Mutating a minibinder against a DUF2293 domain-containing protein

Target, a DUF2293 domain-containing protein from unclassified Acidobacteriota: MRIARRKRGRPPKFGRPGQVVALTLPEEVVAGLRRIDRDVAWAVVRLYEKEARRTPAAPPEPAVAELVRITERRSLIIVNRAEVSKLPGVTIVPVSATRAFLALAPGLGMSDLELAVSERLDDGIDERERKALTRLRAQVRRWRRDRGLRFHTRAIIEVEDVSIRRRRV

Starting binder: MSEEEREIRRELRRKIREVREKFEKMVEESENPELYAAVARYILDILEEQLEKGGFGILRKLLDILLE

Backbone model:
């Protein structure tokens, strides 16, 4: 719903058009938002913008790859098994019929993952796999550009959100 | 601890046991049992940690994925 009219003399709070929304949230969620920003509205905006950089405005269809939180700041990369197949140096660890975690061979990092995807795209692959790997490469590139993320090669790829923990580093 | 919280914890423990059983089968059937065992151990440790801490939102979502 669009705002029918703006009050004269009130600047936009976020420097852009805004809308008033009323929400009822669990008390612990409200407390958590206030730790992100004293202004809960700004906290929500910051969380949305952070998430939008990690997960682009999603289509209704499942993402080819996404971050699955395992703690407040740590995530794993999960992929759709049917859409991601043999990549050099990359192992998928199935967790269900359709889902798998990504693992990397010892000594490899996220740049090696991106390279493997790019090399697979250069092969003669079908259109479905090409679409999936193109989306995967784009997502990996977005994650790699996010300075709030750090990647660890454990048994599987672990993604740490360091934006809250160590802002000066 | 409230009776509601106790019931939630009981439900989540049941689901963690179910994940453990699935991982044991996956390790047995895997072409890379050392990797799958390491992954299973790592994930199960995280699930138990979240249960202990009362991280029920994260834990519930993760279990939904692991048990789908």
């Amino acid at each position: 719903m669009r705002i029918a009219r703006r009050k004269r003399g009130r600047p936009p709070k976020f420097g852009r058009p805004g809308q008033v929304v009323a929400l009822t949230l669990p008390e612990e969620v409200v407390a958590g938002l206030r730790r992100i920003d004293r202004d809960v509205a700004w906290a929500v905006v910051r969380l949305y913008e952070k998430e939008a950089r990690r997960t682009p405005a999603a289509p209704p269809e499942p993402a080819v790859a996404e971050l699955v939180r395992i703690t407040e700041r740590r995530s794993l990369i999960i992929v759709n098994r049917a859409e991601v197949s043999k990549l050099p140096g990359v192992t998928i660890v199935p967790v269900s019929a359709t889902r798998a975690f990504l693992a990397l061979a010892p000594g490899l990092g996220m740049s090696d993952l991106e390279l493997a995807v790019s090399e697979r795209l250069d092969d003669g692959i079908d259109e479905r796999e090409r679409k999936a790997l193109t989306r995967l490469r784009a997502q990996v590139r977005r994650w790699r550009r996010d300075r709030g993320l750090r990647f660890h090669t454990r048994a599987i790829i672990e993604v740490e959100d360091v934006s809250i923990r160590r802002r000066r580093v | 601890m409230s009776e509601e919280e106790r019931e939630i914890r009981r439900e989540l423990r049941r689901k963690i046991r179910e994940v453990r059983e699935k991982f044991e089968k996956m390790v047995e059937e895997s072409e890379n049992p050392e990797l799958y065992a390491a992954v299973a151990r790592y994930i199960l440790d995280i699930l138990e940690e979240q249960l202990e801490k009362g991280g029920f939102g994260i834990l519930r979502k993760l279990l939904d994925i692991l048990l789908e």

Nothing was measured in a laboratory; every structure and effect on binding here is a computed prediction.

Round 1. Val19Ala+Ile43Leu+Leu66Ala was predicted to leave the starting binder holding the target less tightly. Binder Leu66 had rested against target Val95 and Phe101, whereas alanine only grazed Val95. Binder residue 43 still met Phe101 and residue 19 had no lasting contact, so lost hydrophobic packing at 66 was the likeliest cause. The starting design remained the running best.

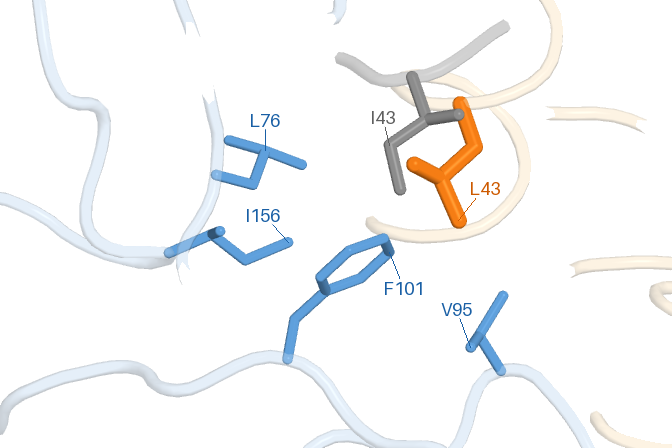
Ile43Leu, with the old side chain gray, the new one orange, and target Leu76, Val95, Phe101 and Ile156 blue. These views use one predicted model apiece and draw its polar contacts as dashes; some don't hold up in repeat predictions, and the text doesn't count them.

Round 2. The binder was changed by Met26Leu+Gly54Glu+Leu66Ala, and predicted binding was severely impaired. Binder Ala66 again fell short of target Phe101, while residue 26 still skimmed target Pro94 and residue 54 stayed off the interface. The contacts did not explain why this loss was larger.

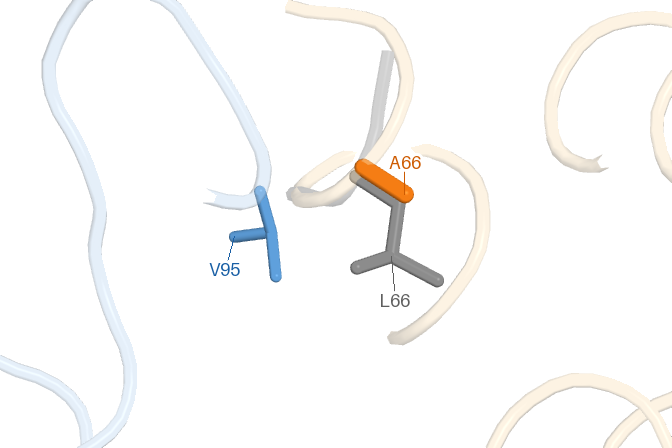
Leu66Ala beside target Val95, with the old binder laid onto the new pose.

Round 3. The Gly55Asn+Lys61Gly+Leu66Ala variant, built from the running best, was modelled as the weaker binder. The pose shifted, and binder Ala66 only brushed target Val95 and Ser96. New contacts from binder Phe23 and Ile65 apparently could not make up for the missing leucine.

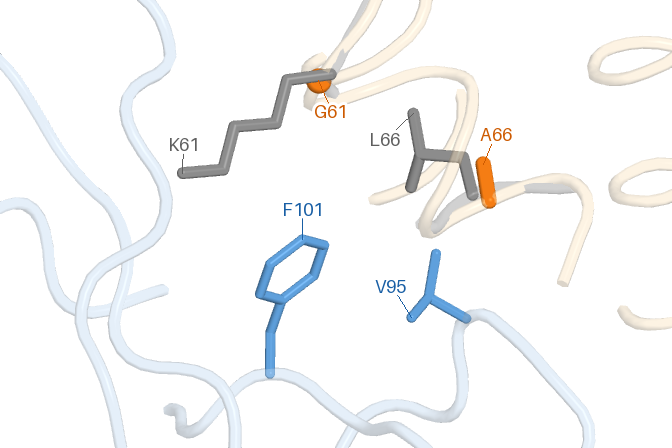
Lys61Gly+Leu66Ala, shown with target Val95 and Phe101.

Round 4. Were the binder to take on Tyr42Gln+Ile46Thr+Ile58Val, the expected result would be about the same binding. Binder residue 42 traded its hydrogen bond to target Glu158 for bonds to the backbone of Ala155 and Ile156, and the smaller binder Thr46 and Val58 still reached target Ile70. One polar attachment may have substituted for another. The variant was not kept.

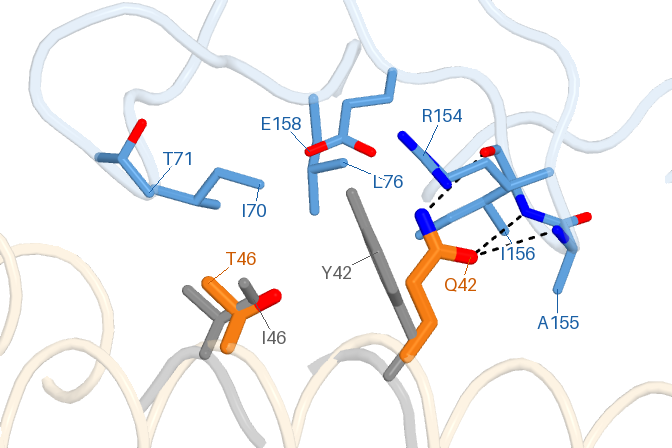
Tyr42Gln+Ile46Thr near target Ile70, Arg154, Ala155, Ile156 and Glu158.

Round 5. Lys22His+Val39Ile+Leu66Asn left the binder far less tightly bound in the prediction. It could not be placed reliably, so its new contacts were unknown. Asparagine at binder position 66 probably suited the greasy target Val95 and Phe101 poorly, and a larger residue 39 may have crowded target Val93 and Ile156.

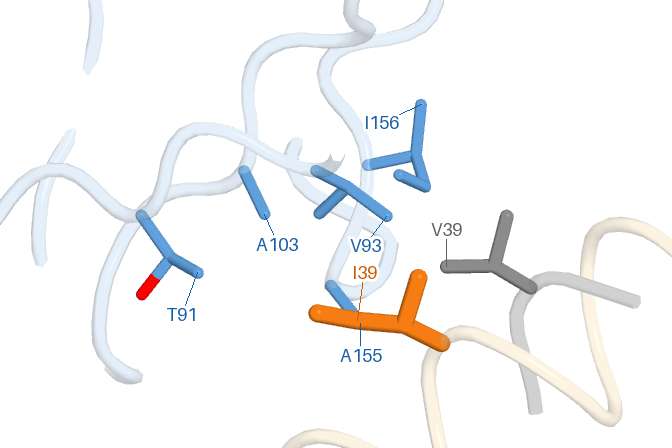
Val39Ile among target Thr91, Val93, Ala155 and Ile156.

Round 6. The binder received Tyr36Gln+Ile43Leu+Gly55Asn, and what followed was enhanced predicted binding. Binder Tyr36 had lain against target Val93 and Pro94; glutamine instead hydrogen-bonded to the Pro94 backbone, plausibly satisfying an exposed carbonyl. Binder Leu43 kept the contact with target Phe101, and Asn55 grazed target Glu72. No mutation was isolated, and all three entered the running best.

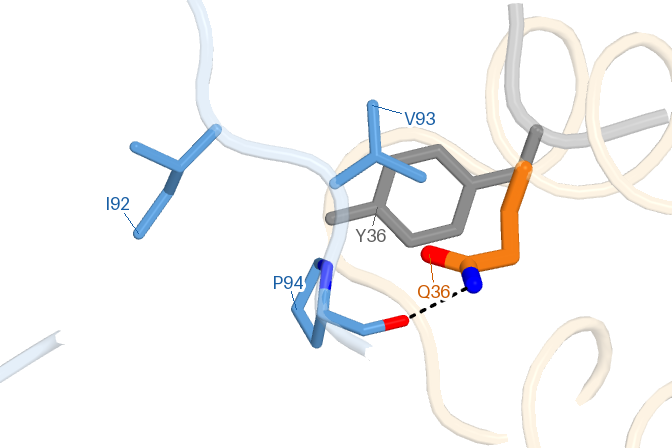
Tyr36Gln beside target Ile92, Val93 and Pro94.

Round 7. Built from that design, the Tyr42Arg+Ile65Phe variant was predicted to be much the weaker binder. Binder Tyr42 had covered target Ile70, Leu76 and Ile156 while bonding to Glu158. Arginine formed a salt bridge with Glu158 but lost the packing, suggesting that charge alone was insufficient. Binder Phe65 added target Ile78, though its bulk may have contributed to an accompanying shift in pose.

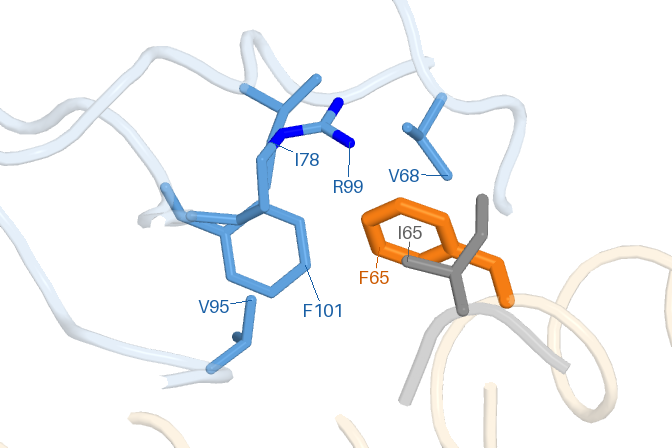
Ile65Phe with target Val68, Ile78, Arg99 and Phe101.

Round 8. Adopting Gln36Trp+Ile58Asn would, by the prediction, bring a large loss of binding. Binder Trp36 leaned on target Val93 and Pro94 without the backbone hydrogen bond. Binder Asn58 bonded to the backbone of target Ile70 but gave up packing along Ile70, Thr71 and Glu72. Either exchange could have been costly.

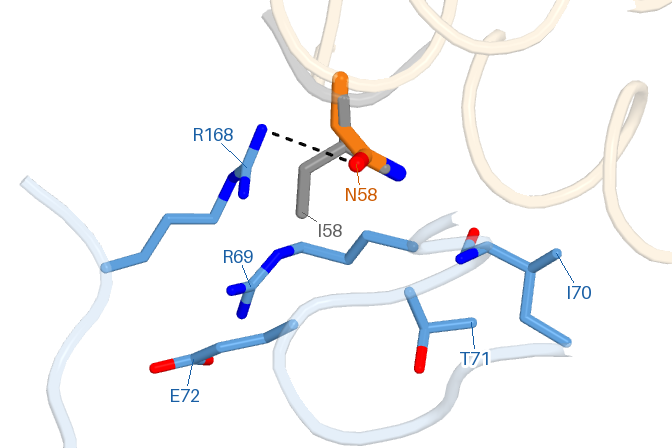
Ile58Asn beside target Arg69, Ile70, Thr71 and Glu72.

Round 9. Tyr42Val+Ile46Arg+Ile65Leu was expected to leave the binder gripping far less tightly. Binder Val42 had no lasting target contact, and Arg46 brought a charged side chain against nonpolar target Ile70. Both looked more damaging than binder Leu65, which retained target Val68 and added Ile78.

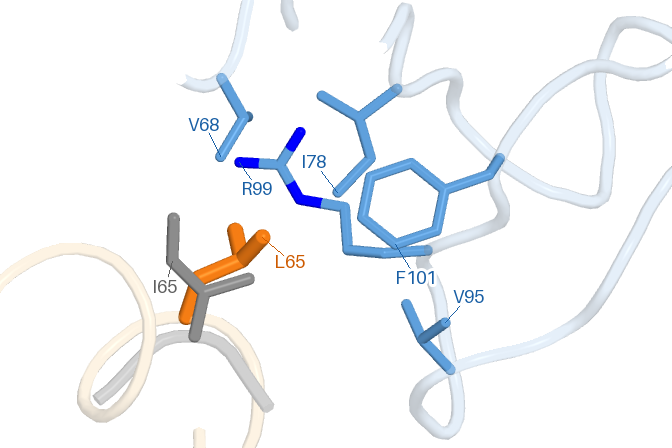
Ile65Leu with target Val68, Ile78, Arg99 and Phe101.

Round 10. The binder was changed by Met26Tyr+Val39Ser+Leu66Tyr, and computed binding improved. Binder Met26 had touched target Pro94 and Val95; tyrosine lay along Val95 and Ser96 and hydrogen-bonded to the loop backbone at Ser96 and Ala97. Binder Tyr66 still covered target Val95 and Phe101, while Ser39 kept target Val93 but lost Ile156. The loop bonds may have helped, although the mutations were tested only together. All joined the running best.

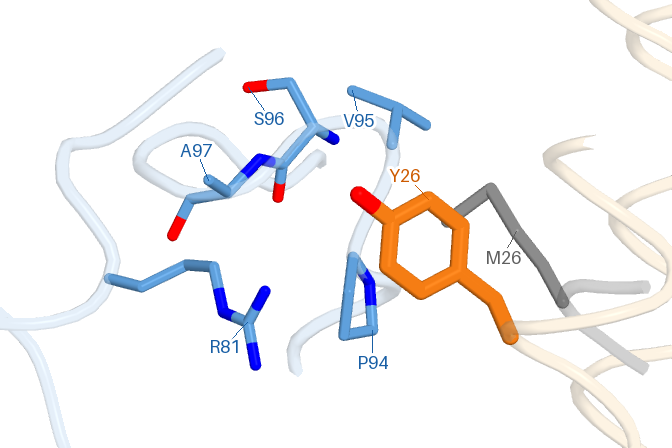
Met26Tyr near target Pro94, Val95, Ser96 and Ala97.

Round 11. The Ser2Asn+Ser39Val+Gly54Glu variant was modelled as neither clearly stronger nor weaker than the running best, and was set aside. Binder residues 2 and 54 lay off the interface, and Val39 met target Val93 as serine had, suggesting that either small side chain fitted.

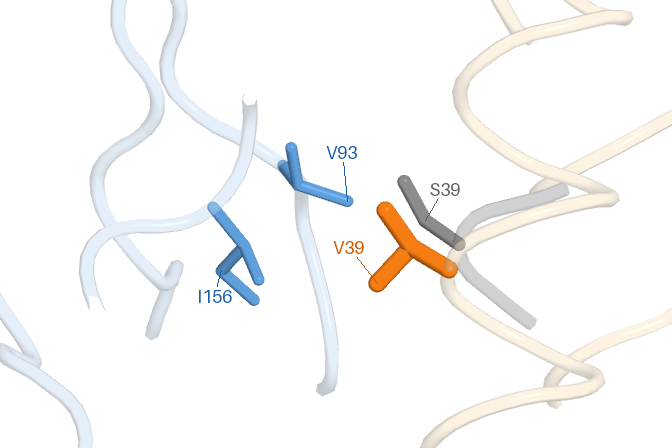
Ser39Val beside target Val93 and Ile156.

Round 12. Were the binder to take on Tyr42His+Gln50Lys, the predicted result would be a steep loss of binding. No dependable placement emerged. Histidine may have been too short to span target Leu76, Ile156 and Glu158 as binder Tyr42 had, and lysine removed the amide that had bonded to the backbone of target Ile70.

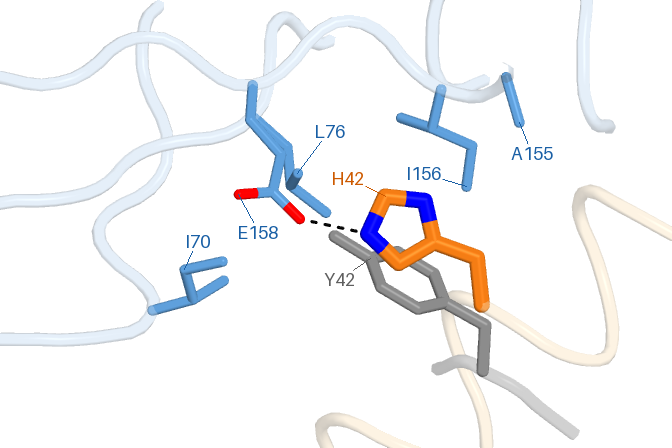
Tyr42His among target Ile70, Leu76, Ile156 and Glu158.

Round 13. Tyr42Phe+Ile65Ala+Tyr66Gln was computed to leave binding far weaker, with the binder's position uncertain. Phenylalanine lacked the hydroxyl that had engaged target Glu158, alanine offered target Val68 less surface, and glutamine replaced the ring against target Val95 and Phe101. Their individual costs could not be separated.

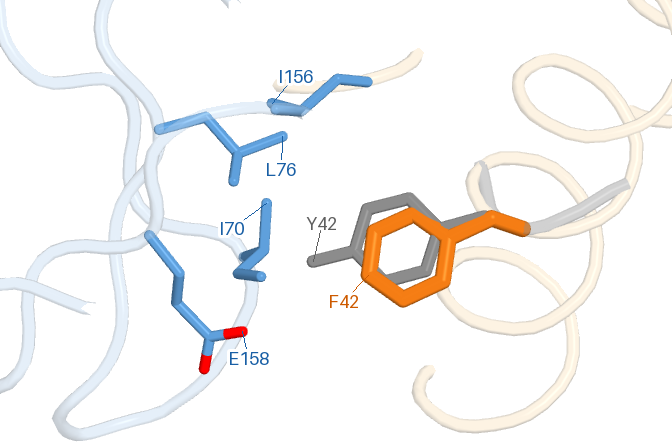
Tyr42Phe with target Ile70, Leu76, Ile156 and Glu158, the variant laid onto the earlier design's pose.

Round 14. The binder received Glu34Lys+Lys61Gly, and predicted binding was enhanced. Neither binder position made lasting contact with the target before or after, so the contacts offered no explanation. Both mutations were carried into the running best.

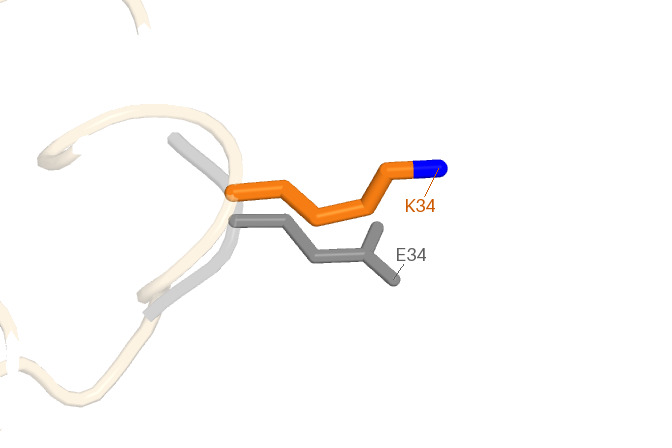
Glu34Lys, with no target residue close enough to be drawn.

Round 15. The Tyr42Val+Tyr66Val variant was built next, and was predicted to be the weaker binder by far. Its pose could not be settled. Valine, although hydrophobic, probably lacked the reach of the binder's tyrosines, one toward target Leu76, Ile156 and Glu158, the other toward target Val95 and Phe101.

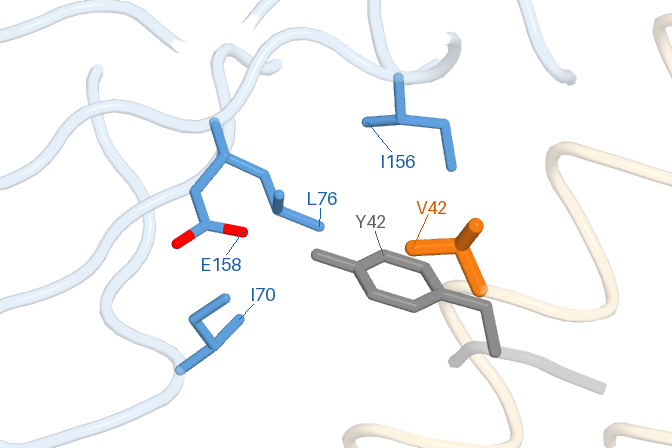
Tyr42Val with target Ile70, Leu76, Ile156 and Glu158.

Round 16. Taking on Arg14Lys+Glu31Lys+Ser39Val would, in the model, cost the binder affinity. Binder residues 14 and 31 stayed off the interface. Binder Val39 gained target Ile156 while Leu43 lost it, and binder Gln50 lost its backbone bond to target Ile70. That bond had also vanished in round 11 without clear penalty, so the cause remained uncertain.

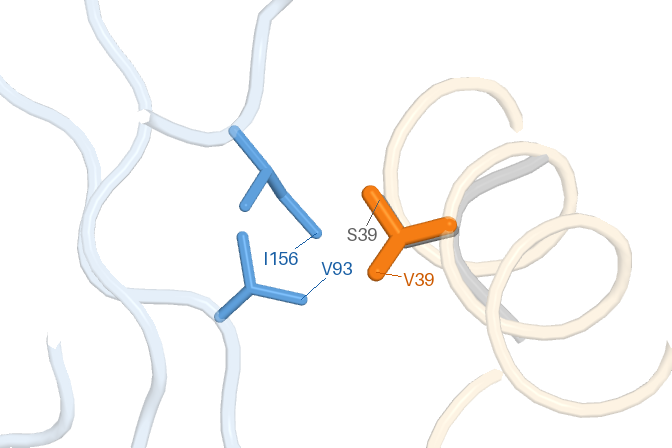
Ser39Val, shown with target Val93 and Ile156.

Round 17. Glu18Ile+Tyr26Leu+Tyr66Ala was predicted to loosen the binder's hold. Binder Leu26 touched target Pro94 and Val95 but lost the bonds to Ser96 and Ala97, and binder Ala66 no longer reached target Phe101. With binder residue 18 outside the interface, the missing tyrosines were the likely cause.

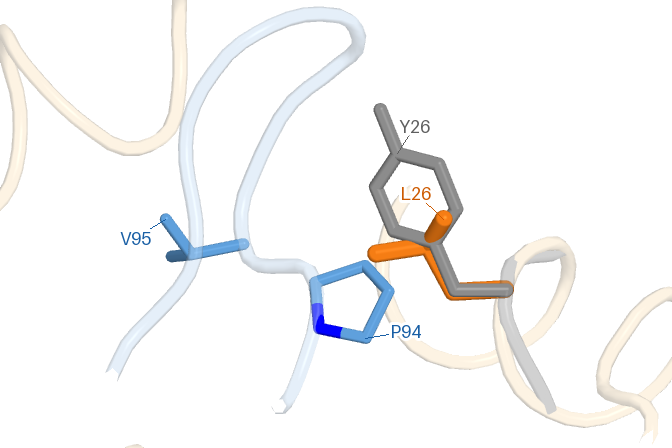
Tyr26Leu beside target Pro94 and Val95, with the old binder laid onto the new pose.

Round 18. The binder was changed by Gln36Thr+Ser39Leu+Ile58Thr, and severe impairment of modelled binding followed. No trustworthy arrangement was found. On the binder, Thr36 may have fallen short of the target's Pro94 backbone, Leu39 may have crowded target Val93, and Thr58 offered less nonpolar surface to target Ile70.

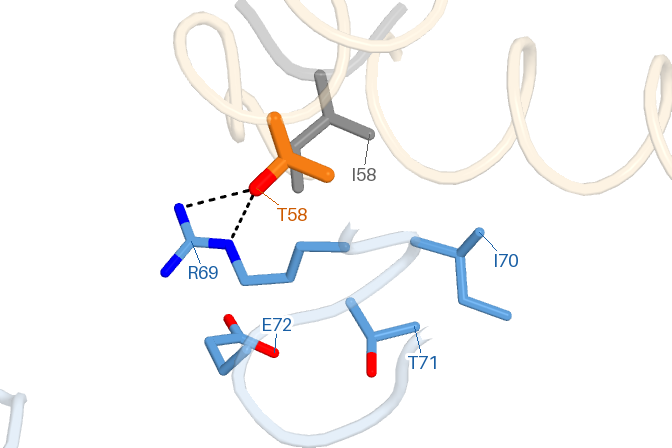
Ile58Thr beside target Arg69, Ile70, Thr71 and Glu72.

Round 19. The Tyr26Leu+Leu62Phe variant was computed to be a much weaker binder than the running best. Binder Leu26 again forfeited the loop hydrogen bonds, while Phe62 reached target Phe101 as well as Ile70. The pose shifted and binder Tyr42 left target Leu76, suggesting that the added ring may have displaced useful packing.

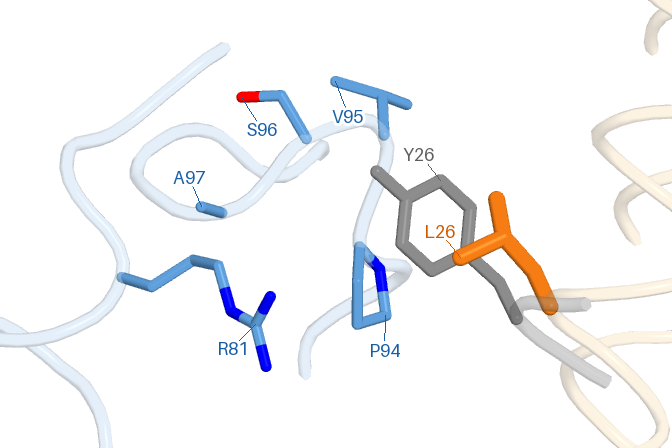
Tyr26Leu near target Pro94, Val95, Ser96 and Ala97.

The overall best was the design from round 14, predicted to bind far better than the start through a confidently modelled interface. It carried Met26Tyr+Glu34Lys+Tyr36Gln+Val39Ser+Ile43Leu+Gly55Asn+Lys61Gly+Leu66Tyr.

Final binder: MSEEEREIRRELRRKIREVREKFEKYVEESENPKLQAASARYLLDILEEQLEKGNFGILRGLLDIYLE

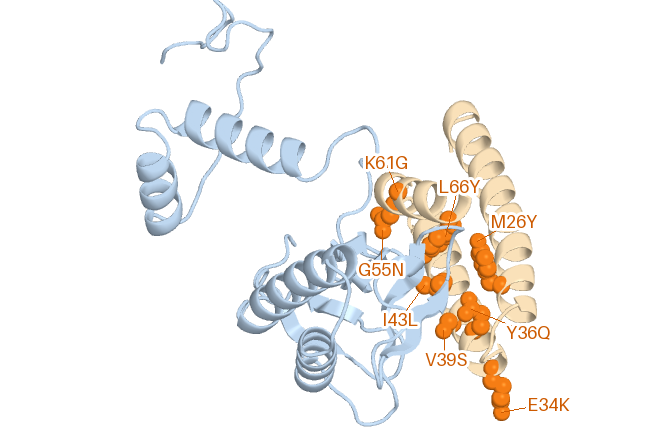
The whole final complex, with the target pale blue, the binder pale orange, and side chains that differ from the start as orange spheres.

Against this target, the predictions favored hydrophobic coverage of its strands, bordered by hydrogen bonds. Binder position 66 suited a large side chain, tyrosine or leucine, over target Val95 and Phe101, supported by binder Phe23 and Leu43. Position 42 suited tyrosine, which combined packing against target Leu76 and Ile156 with a bond to Glu158; glutamine was the only replacement tolerated. Aliphatic binder residues at 46, 58 and 62 surrounded target Ile70, and binder Ile65 covered target Val68 and Ile78. Around this core, binder Tyr26, Gln36 and Gln50 bonded to the target's backbone, and binder Glu68 engaged target Ser96 and Thr98.

On the binder, the predictions disfavored small or amide side chains at 66, anything bulkier than serine or valine at 39, polar residues at 58, leucine at 26, and phenylalanine at 62 or 65. Because every round combined mutations, these preferences remained inferences from groups of changes.